Substitutions in a nanobody against a bacterial DUF1844 domain-containing protein

Target, a DUF1844 domain-containing protein: MVDEINEEKLFQILFLHLVYSFQNLAIMQLGKIVNPTTNKVEKDLVQAKNTIDILRMLREKTKGNLSKEESDLIEQVIYTLQLNYADEVEKESKENKESKESESTDEKQNS

Starting nanobody (the binder, numbered sequentially): QVQLQESGGGLVQAGGSLRLSCAASGTLSSKYIAGWYRQAPGKEREFVAAILRSGSTKYADSVKGRFTISRDNAKNTVYLQMNSLKPEDTAVYYCAVIDNYGGGGILDNYWGQGTQVTVSS

In silico complex, binder last:
């Protein structure tokens, strides 16, 4: 039936849009884009991890029901977000360590 | 617009070596993240290796000591050197590149179509 064919195509489009919407949310929470509602960069790695976990849950609950294109997209989105997350965690760790070392050096020199 | 082209897959005997390449067409920043993941038939996709913006590398436990990820920024190419290959390494290997322009566009994630690696005993 034509309506059934159109519904299947619609649901594919909606699934892809949903995955992209969560990707954009995670990228914002990783501090990569401005939050368009607040016009501020709102980095929050705890929320970013939670958003990535929502995508992982979506992948699990849809397992066996996705087209190849849908499956490839959500897998690749999760993978790249996880790498971005790991990179941001490392960056934050290095920035904290460098700030601590600079503060210690400056205190000794200023005495 | 960046497009990734993977190469270097094929059939190899156990104990052998392969080098996978992931060449990017277009312009990448000097600081991008790259990585490899793989998927065997009937199995979930598995992280293999990554190289972070700093140059730090990360590996799955199953490949540590055998695989080495590297990148050549002059060629915009990411490599995965795979040594001491085992039959369980048989999979389609996928490359990914993340090049966020330090707050640039939201569409800075790129991935390839995969290259088959088959390790026979």
């Amino acid at each position: 039936m034509v309506d059934e064919i159109n519904e299947e195509k619609l649901f594919q489009i909606l699934f892809l849009h949903l995955v992209y919407s969560f990707q954009n949310l995670a990228i914002m929470q990783l501090g990569k884009i401005v939050n368009p509602t607040t016009n501020k960069v709102e980095k929050d790695l705890v929320q970013a991890k939670n958003t990535i976990d929502i995508l992982r849950m979506l992948r699990e609950k849809t397992k066996g029901n996705l087209s190849k294109e849908e499956s490839d997209l959500i897998e690749q989105v999760i993978y790249t977000l996880q790498l971005n997350y790991a990179d941001e965690v490392e960056k934050e760790s290095k920035e904290n360590k460098e700030s601590k070392e600079s503060e210690s050096t400056d205190e000794k020199q200023n005495s | 617009q960046v497009q990734l082209q993977e190469s270097g897959g094929g059939l190899v005997q156990a104990g052998g070596s392969l080098r996978l390449s992931c060449a990017a067409s277009g312009t990448l920043s000097s600081k991008y993240i790259a990585g490899w993941y793989r998927q065997a038939p009937g199995k979930e996709r598995e992280f293999v290796a990554a190289i972070l913006r700093s140059g730090s590398t990360k590996y799955a436990d199953s490949v540590k000591g055998r695989f080495t990820i590297s990148r050549d920024n002059a060629k915009n190419t990411v490599y995965l050197q795979m040594n001491s290959l085992k039959p369980e390494d048989t999979a389609v290997y996928y490359c990914a590149v993340i090049d966020n322009y330090g707050g640039g566009g939201i569409l800075d994630n790129y991935w390839g179509q995969g290259t088959q690696v088959t390790v026979s005993s």

All structures and binding effects described here were computed, and none was measured.

Step 1. A50P+R53H, both in CDR2, gave a large predicted loss against the starting design, the first reference. Binder A50 had only grazed target L83, whereas R53 had held target D87 through a salt bridge, a backbone hydrogen bond and packing. The variant could not be placed reliably. Histidine is shorter than arginine and mostly uncharged, and proline constrains the backbone, so either could have been responsible.

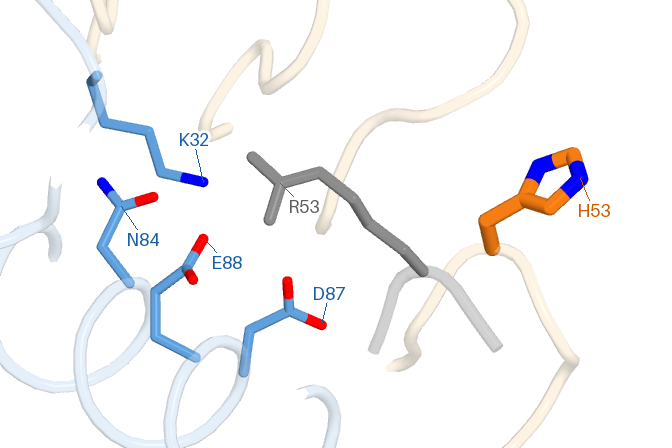
R53H laid onto the earlier pose near target K32, N84, D87 and E88, with the old side chain gray, the new one orange and target residues blue. The close-ups each come from a single predicted structure, whose polar contacts are dashed; some don't hold up in repeat predictions, and the text doesn't count them.

Step 2. A96M in CDR3 was predicted to strengthen binding and became the reference. The alanine had touched target Y79, while methionine reached both Y79 and L83. The pose shifted, adding a backbone hydrogen bond between binder R45 and target Y79 but separating binder F47 from that tyrosine. The longer, flexible side chain probably covered this hydrophobic helix face better.

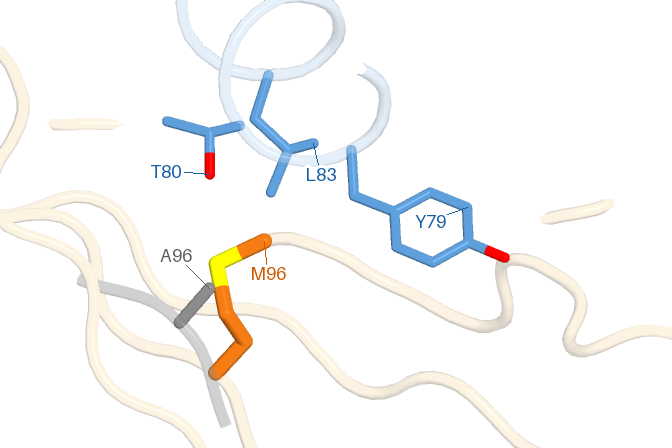
A96M with target Y79, T80 and L83.

Step 3. L52W+L107F was predicted to be severely damaging. Binder L52 had rested against target A86, D87 and E90, and L107 against target I27 and T80. With both leucines enlarged to aromatics, no dependable pose emerged, perhaps because one or both rings lacked room.

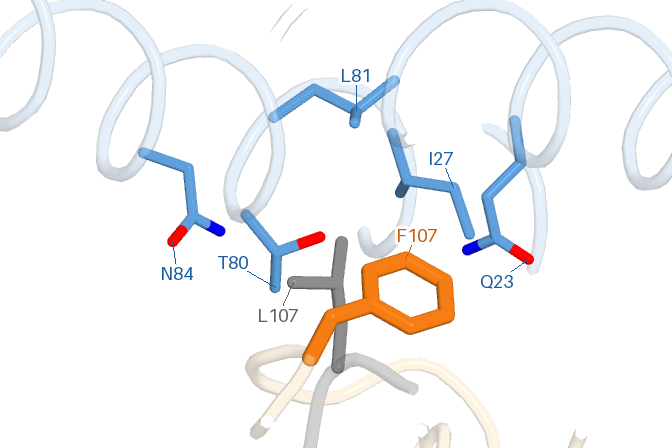
L107F with target Q23, I27, T80, L81 and N84.

Step 4. Y101N+L107K in CDR3 brought a predicted gain, and both substitutions entered the reference. Binder position 101 had no lasting contact before or after, and the lysine gave up the leucine's packing on target I27 and T80. Elsewhere, binder R53 gained a salt bridge to target E88, and M96 exchanged target Y79 for T80. Any benefit therefore seemed indirect, possibly a resettling of the loop.

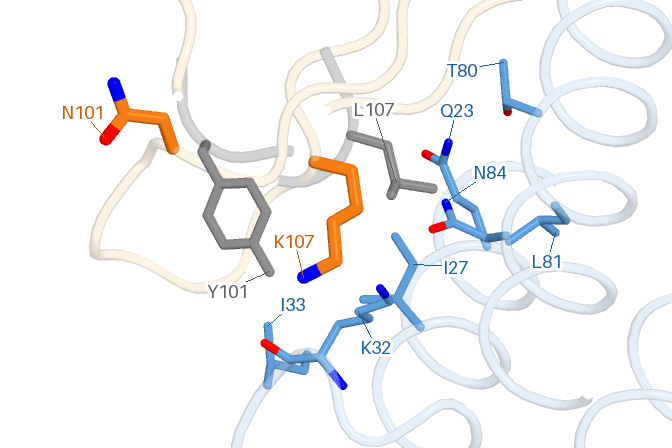
Y101N+L107K with target Q23, I27, K32, T80 and N84.

Step 5. A large predicted loss followed L52S+S56D. Binder L52 had packed against target D87 and E90, and S56 had hydrogen-bonded to E90. The variant had no credible pose. Serine offers little packing surface, and aspartate would bring negative charge to an acidic patch, so both were plausible causes.

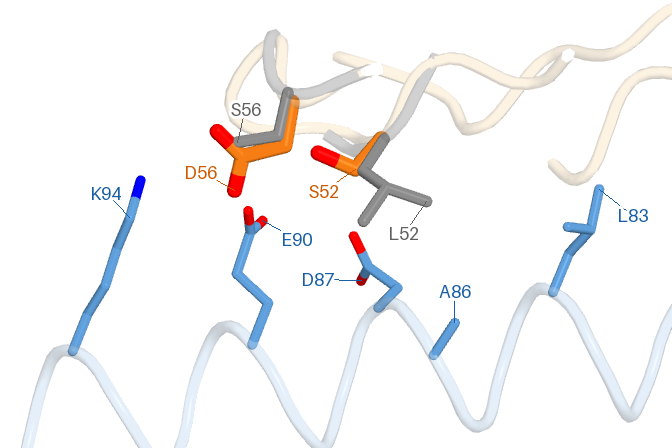
L52S+S56D laid onto the earlier pose near target A86, D87 and E90.

Step 6. K107Y left predicted binding essentially unchanged and was not adopted. The lysine had made no persistent contact, whereas tyrosine lay against target Q23 and I27. Binder R53 meanwhile lost its salt bridge to target E88, which may have offset the added packing.

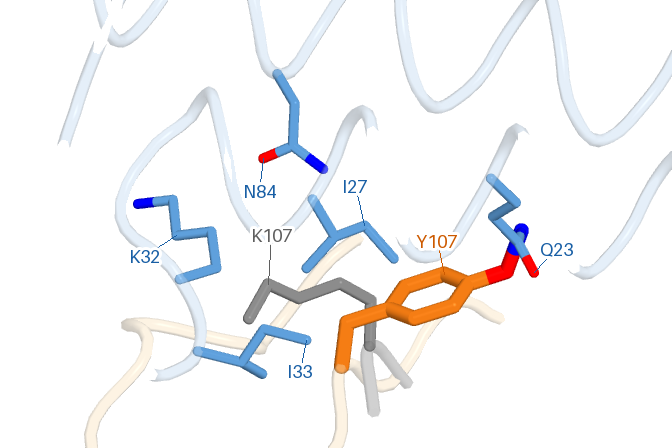
K107Y with target Q23, I27 and K32.

Step 7. N100G+N109A in CDR3 was predicted to be advantageous and became the reference. Binder N100 had brushed target K32 and N84, and glycine brushed only K32. Alanine at 109 kept the contact with target T80. Binder M96 regained target Y79, I98 gained L83 and L52 regained A86, although other packing on target L83 and Q76 disappeared. The smaller residues may have let the loop sit more snugly.

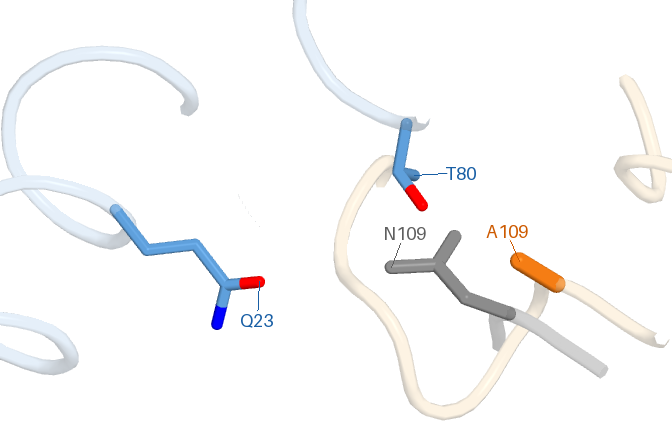
N109A with target Q23 and T80.

Step 8. R53S+M96A was predicted to weaken binding greatly. The binder adopted a different pose, in which S53 hydrogen-bonded to target E75, far from the arginine's partners D87 and E88. Alanine at 96 still touched target Y79 and L83 but lost T80. Step 2 had already favored methionine over alanine, and removing the salt bridges probably added to the damage.

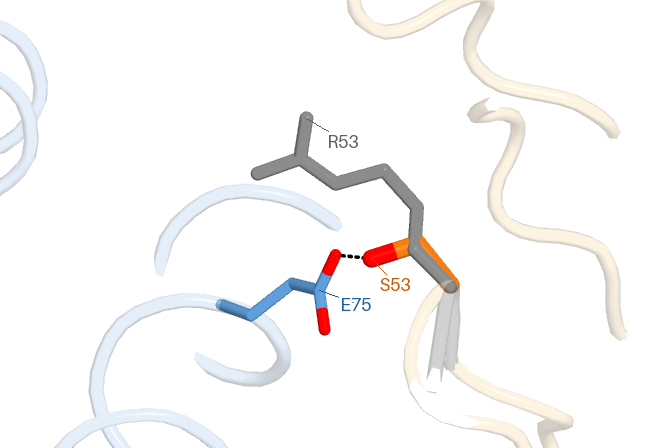
R53S with target E75, the old binder laid onto the new pose.

Step 9. I98N+G100D produced a predicted loss. Binder N98 kept target T80 but traded the isoleucine's packing on L83 for a hydrogen bond to N84, while D100 formed a salt bridge with target K32. Binder contacts from M96 to target Y79 and from R53 to E88 also vanished. Polar bonds carry a cost in displaced water, and these apparently did not repay what was lost.

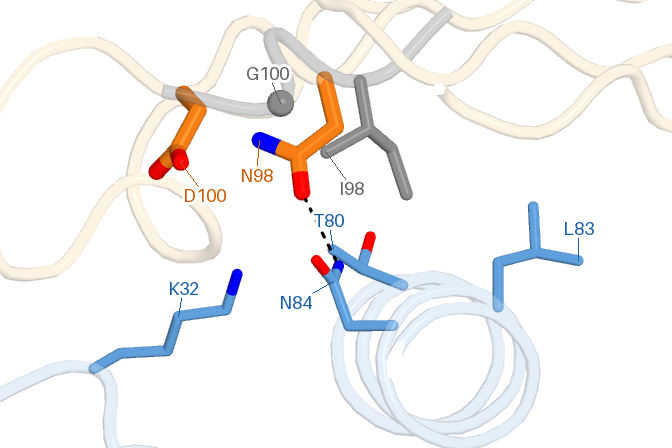
I98N+G100D with target K32, T80, L83 and N84.

Step 10. G104L+G105K was predicted to weaken binding. Binder G104 had made a backbone hydrogen bond to target N84, and G105 had skimmed target Q23, I27 and T80. Neither replacement held a steady contact, and binder I106 lost its backbone bond to target Q23. This stretch of CDR3 may need glycine's flexibility to approach the target.

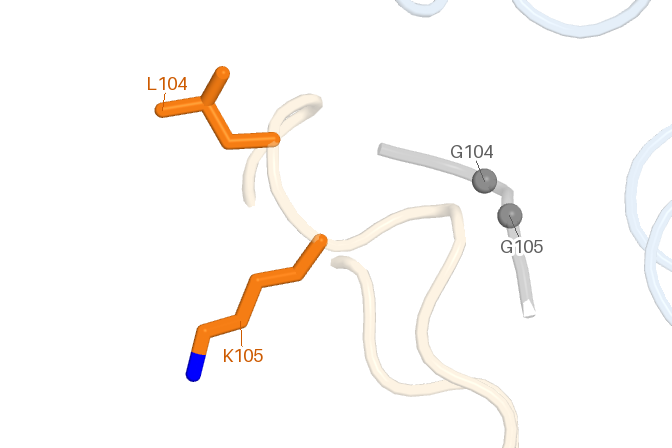
G104L+G105K, the old binder laid onto the new pose, with no target residue near enough to draw.

Step 11. For R53A+S56L, the predicted loss was large. Neither new side chain could replace the salt bridges from binder R53 to target D87 and E88 or the hydrogen bond from S56 to target E90. No reliable pose was found, consistent with this acidic patch needing polar partners.

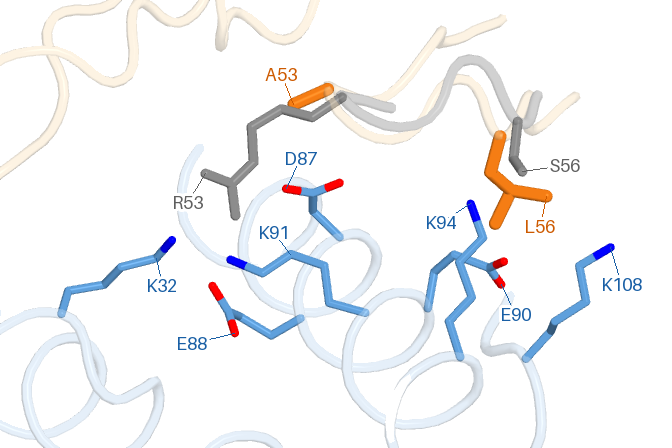
R53A+S56L with target K32, D87, E88, E90 and K91.

Step 12. A50Y+I106Q was predicted to be damaging. Tyrosine at 50 packed on target L83, which alanine had hardly reached. Glutamine at 106, however, kept only target Y20, losing the isoleucine's packing on Q76 and V77 and its backbone bond to Q23. A polar side chain probably suited this partly hydrophobic site poorly, though the tyrosine may also have contributed.

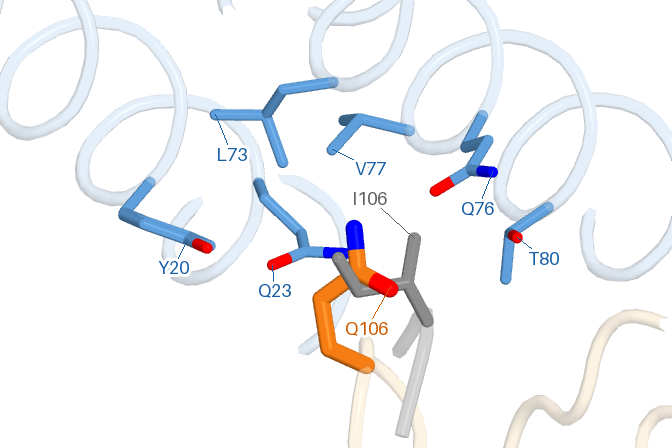
I106Q with target Y20, Q23, Q76 and V77.

Step 13. L52P+S56D gave a large predicted loss. In a different pose, binder positions 52 and 56 left the target patch around D87 and E90. The proline packed on target Y79, and the aspartate just reached it. As in step 5, repulsion from E90 was plausible but could not be separated from the removal of L52.

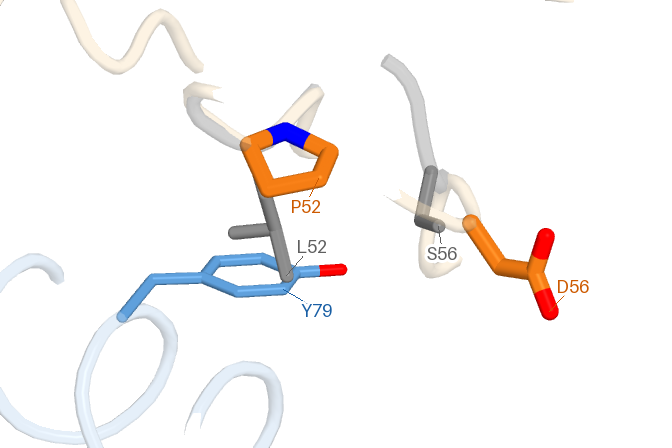
L52P+S56D with target Y79, the old binder laid onto the new pose.

Step 14. A predicted loss came with I33R+M96H. In CDR1, arginine kept the isoleucine's packing on target L83 and D87 and added a salt bridge to D87 and a hydrogen bond to N84, but lay near the positive target K32. Histidine at 96 retained only target Y79, giving up T80 and L83. Reduced packing, charge repulsion or both may have outweighed the new bonds.

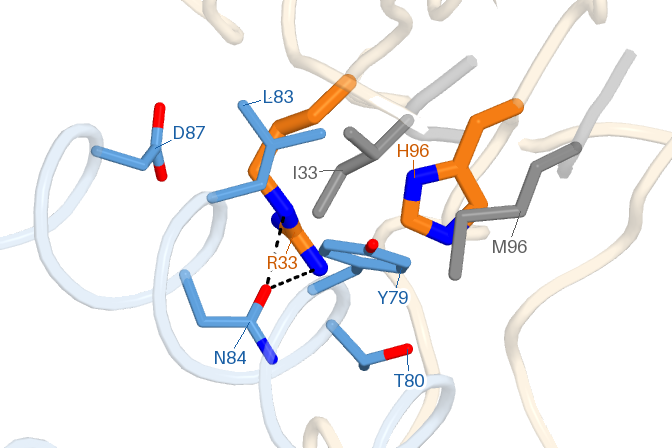
I33R+M96H with target Y79, T80, L83, N84 and D87.

Step 15. D99N was predicted to be tolerated, with no clear change, and the reference stayed. Neither residue engaged the target steadily, so the charge at this CDR3 position seemed to matter little.

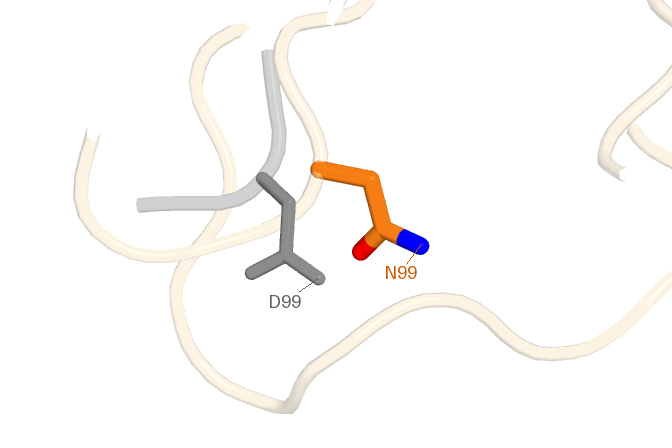
D99N, with no target residue near enough to draw.

Step 16. A50K+G103P was predicted to weaken binding sharply. Lysine at 50 packed on target L83, and proline, like the glycine before it, touched the target only lightly around K32. Binder R53 lost target E88, and I106 lost its backbone bond to Q23. These modest changes did not explain so large a loss, although a charge beside leucine or a stiffened loop could be costly.

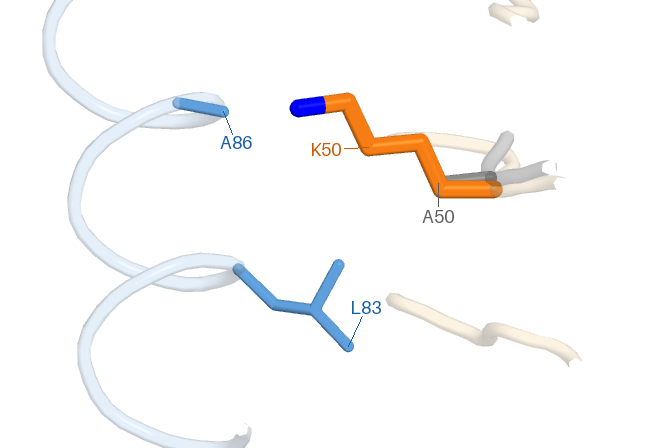
A50K with target L83 and A86.

Step 17. G104L alone resulted in a predicted loss. Leucine packed on target K32, but the glycine's backbone bond to target N84 disappeared, as did packing by binder M96 and A109 on target T80. This substitution was thus harmful without G105K, probably because a side chain here disturbed the loop.

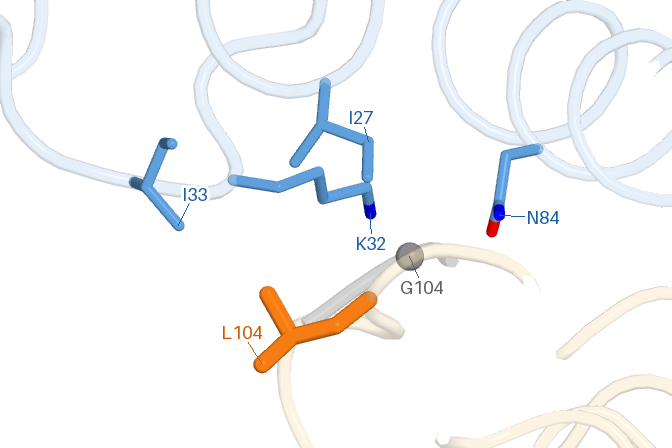
G104L with target I27, K32, I33 and N84.

The best design was the reference from step 7, carrying A96M+N100G+Y101N+L107K+N109A. It showed a large predicted gain over the start, and its interface was modelled with confidence.

Final nanobody: QVQLQESGGGLVQAGGSLRLSCAASGTLSSKYIAGWYRQAPGKEREFVAAILRSGSTKYADSVKGRFTISRDNAKNTVYLQMNSLKPEDTAVYYCMVIDGNGGGGIKDAYWGQGTQVTVSS

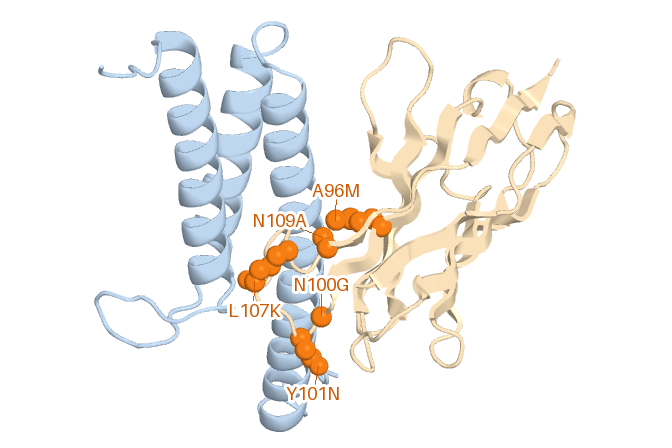
The final complex, with the target pale blue, the binder pale orange and side chains that differ from the start as orange spheres.

The predictions favor hydrophobic cover for target Y79, T80 and L83, supplied by binder M96 and I98 together with I33, Y37 and W111. Binder I106 extends this packing to target Y20, Q76 and V77. At the acidic patch of target D87, E88 and E90, they favor the positive R53, small hydrogen-bonding serines at 54 and 56, and the medium-sized L52. In CDR3 they favor glycine at 104, whose backbone bonds to target N84, and the small pair G100 and A109, while positions 99 and 107 allow some variation.

The predictions argue against replacing binder R53 or L52, placing aspartate opposite target E90, putting polar residues at 96, 98 or 106, and adding bulk at 50 or within the glycine run at 103 to 105. Most of these warnings rest on paired substitutions, and only M96 and G104 were shown to be preferred by single changes. An extra salt bridge or contact was not in itself enough for a predicted gain.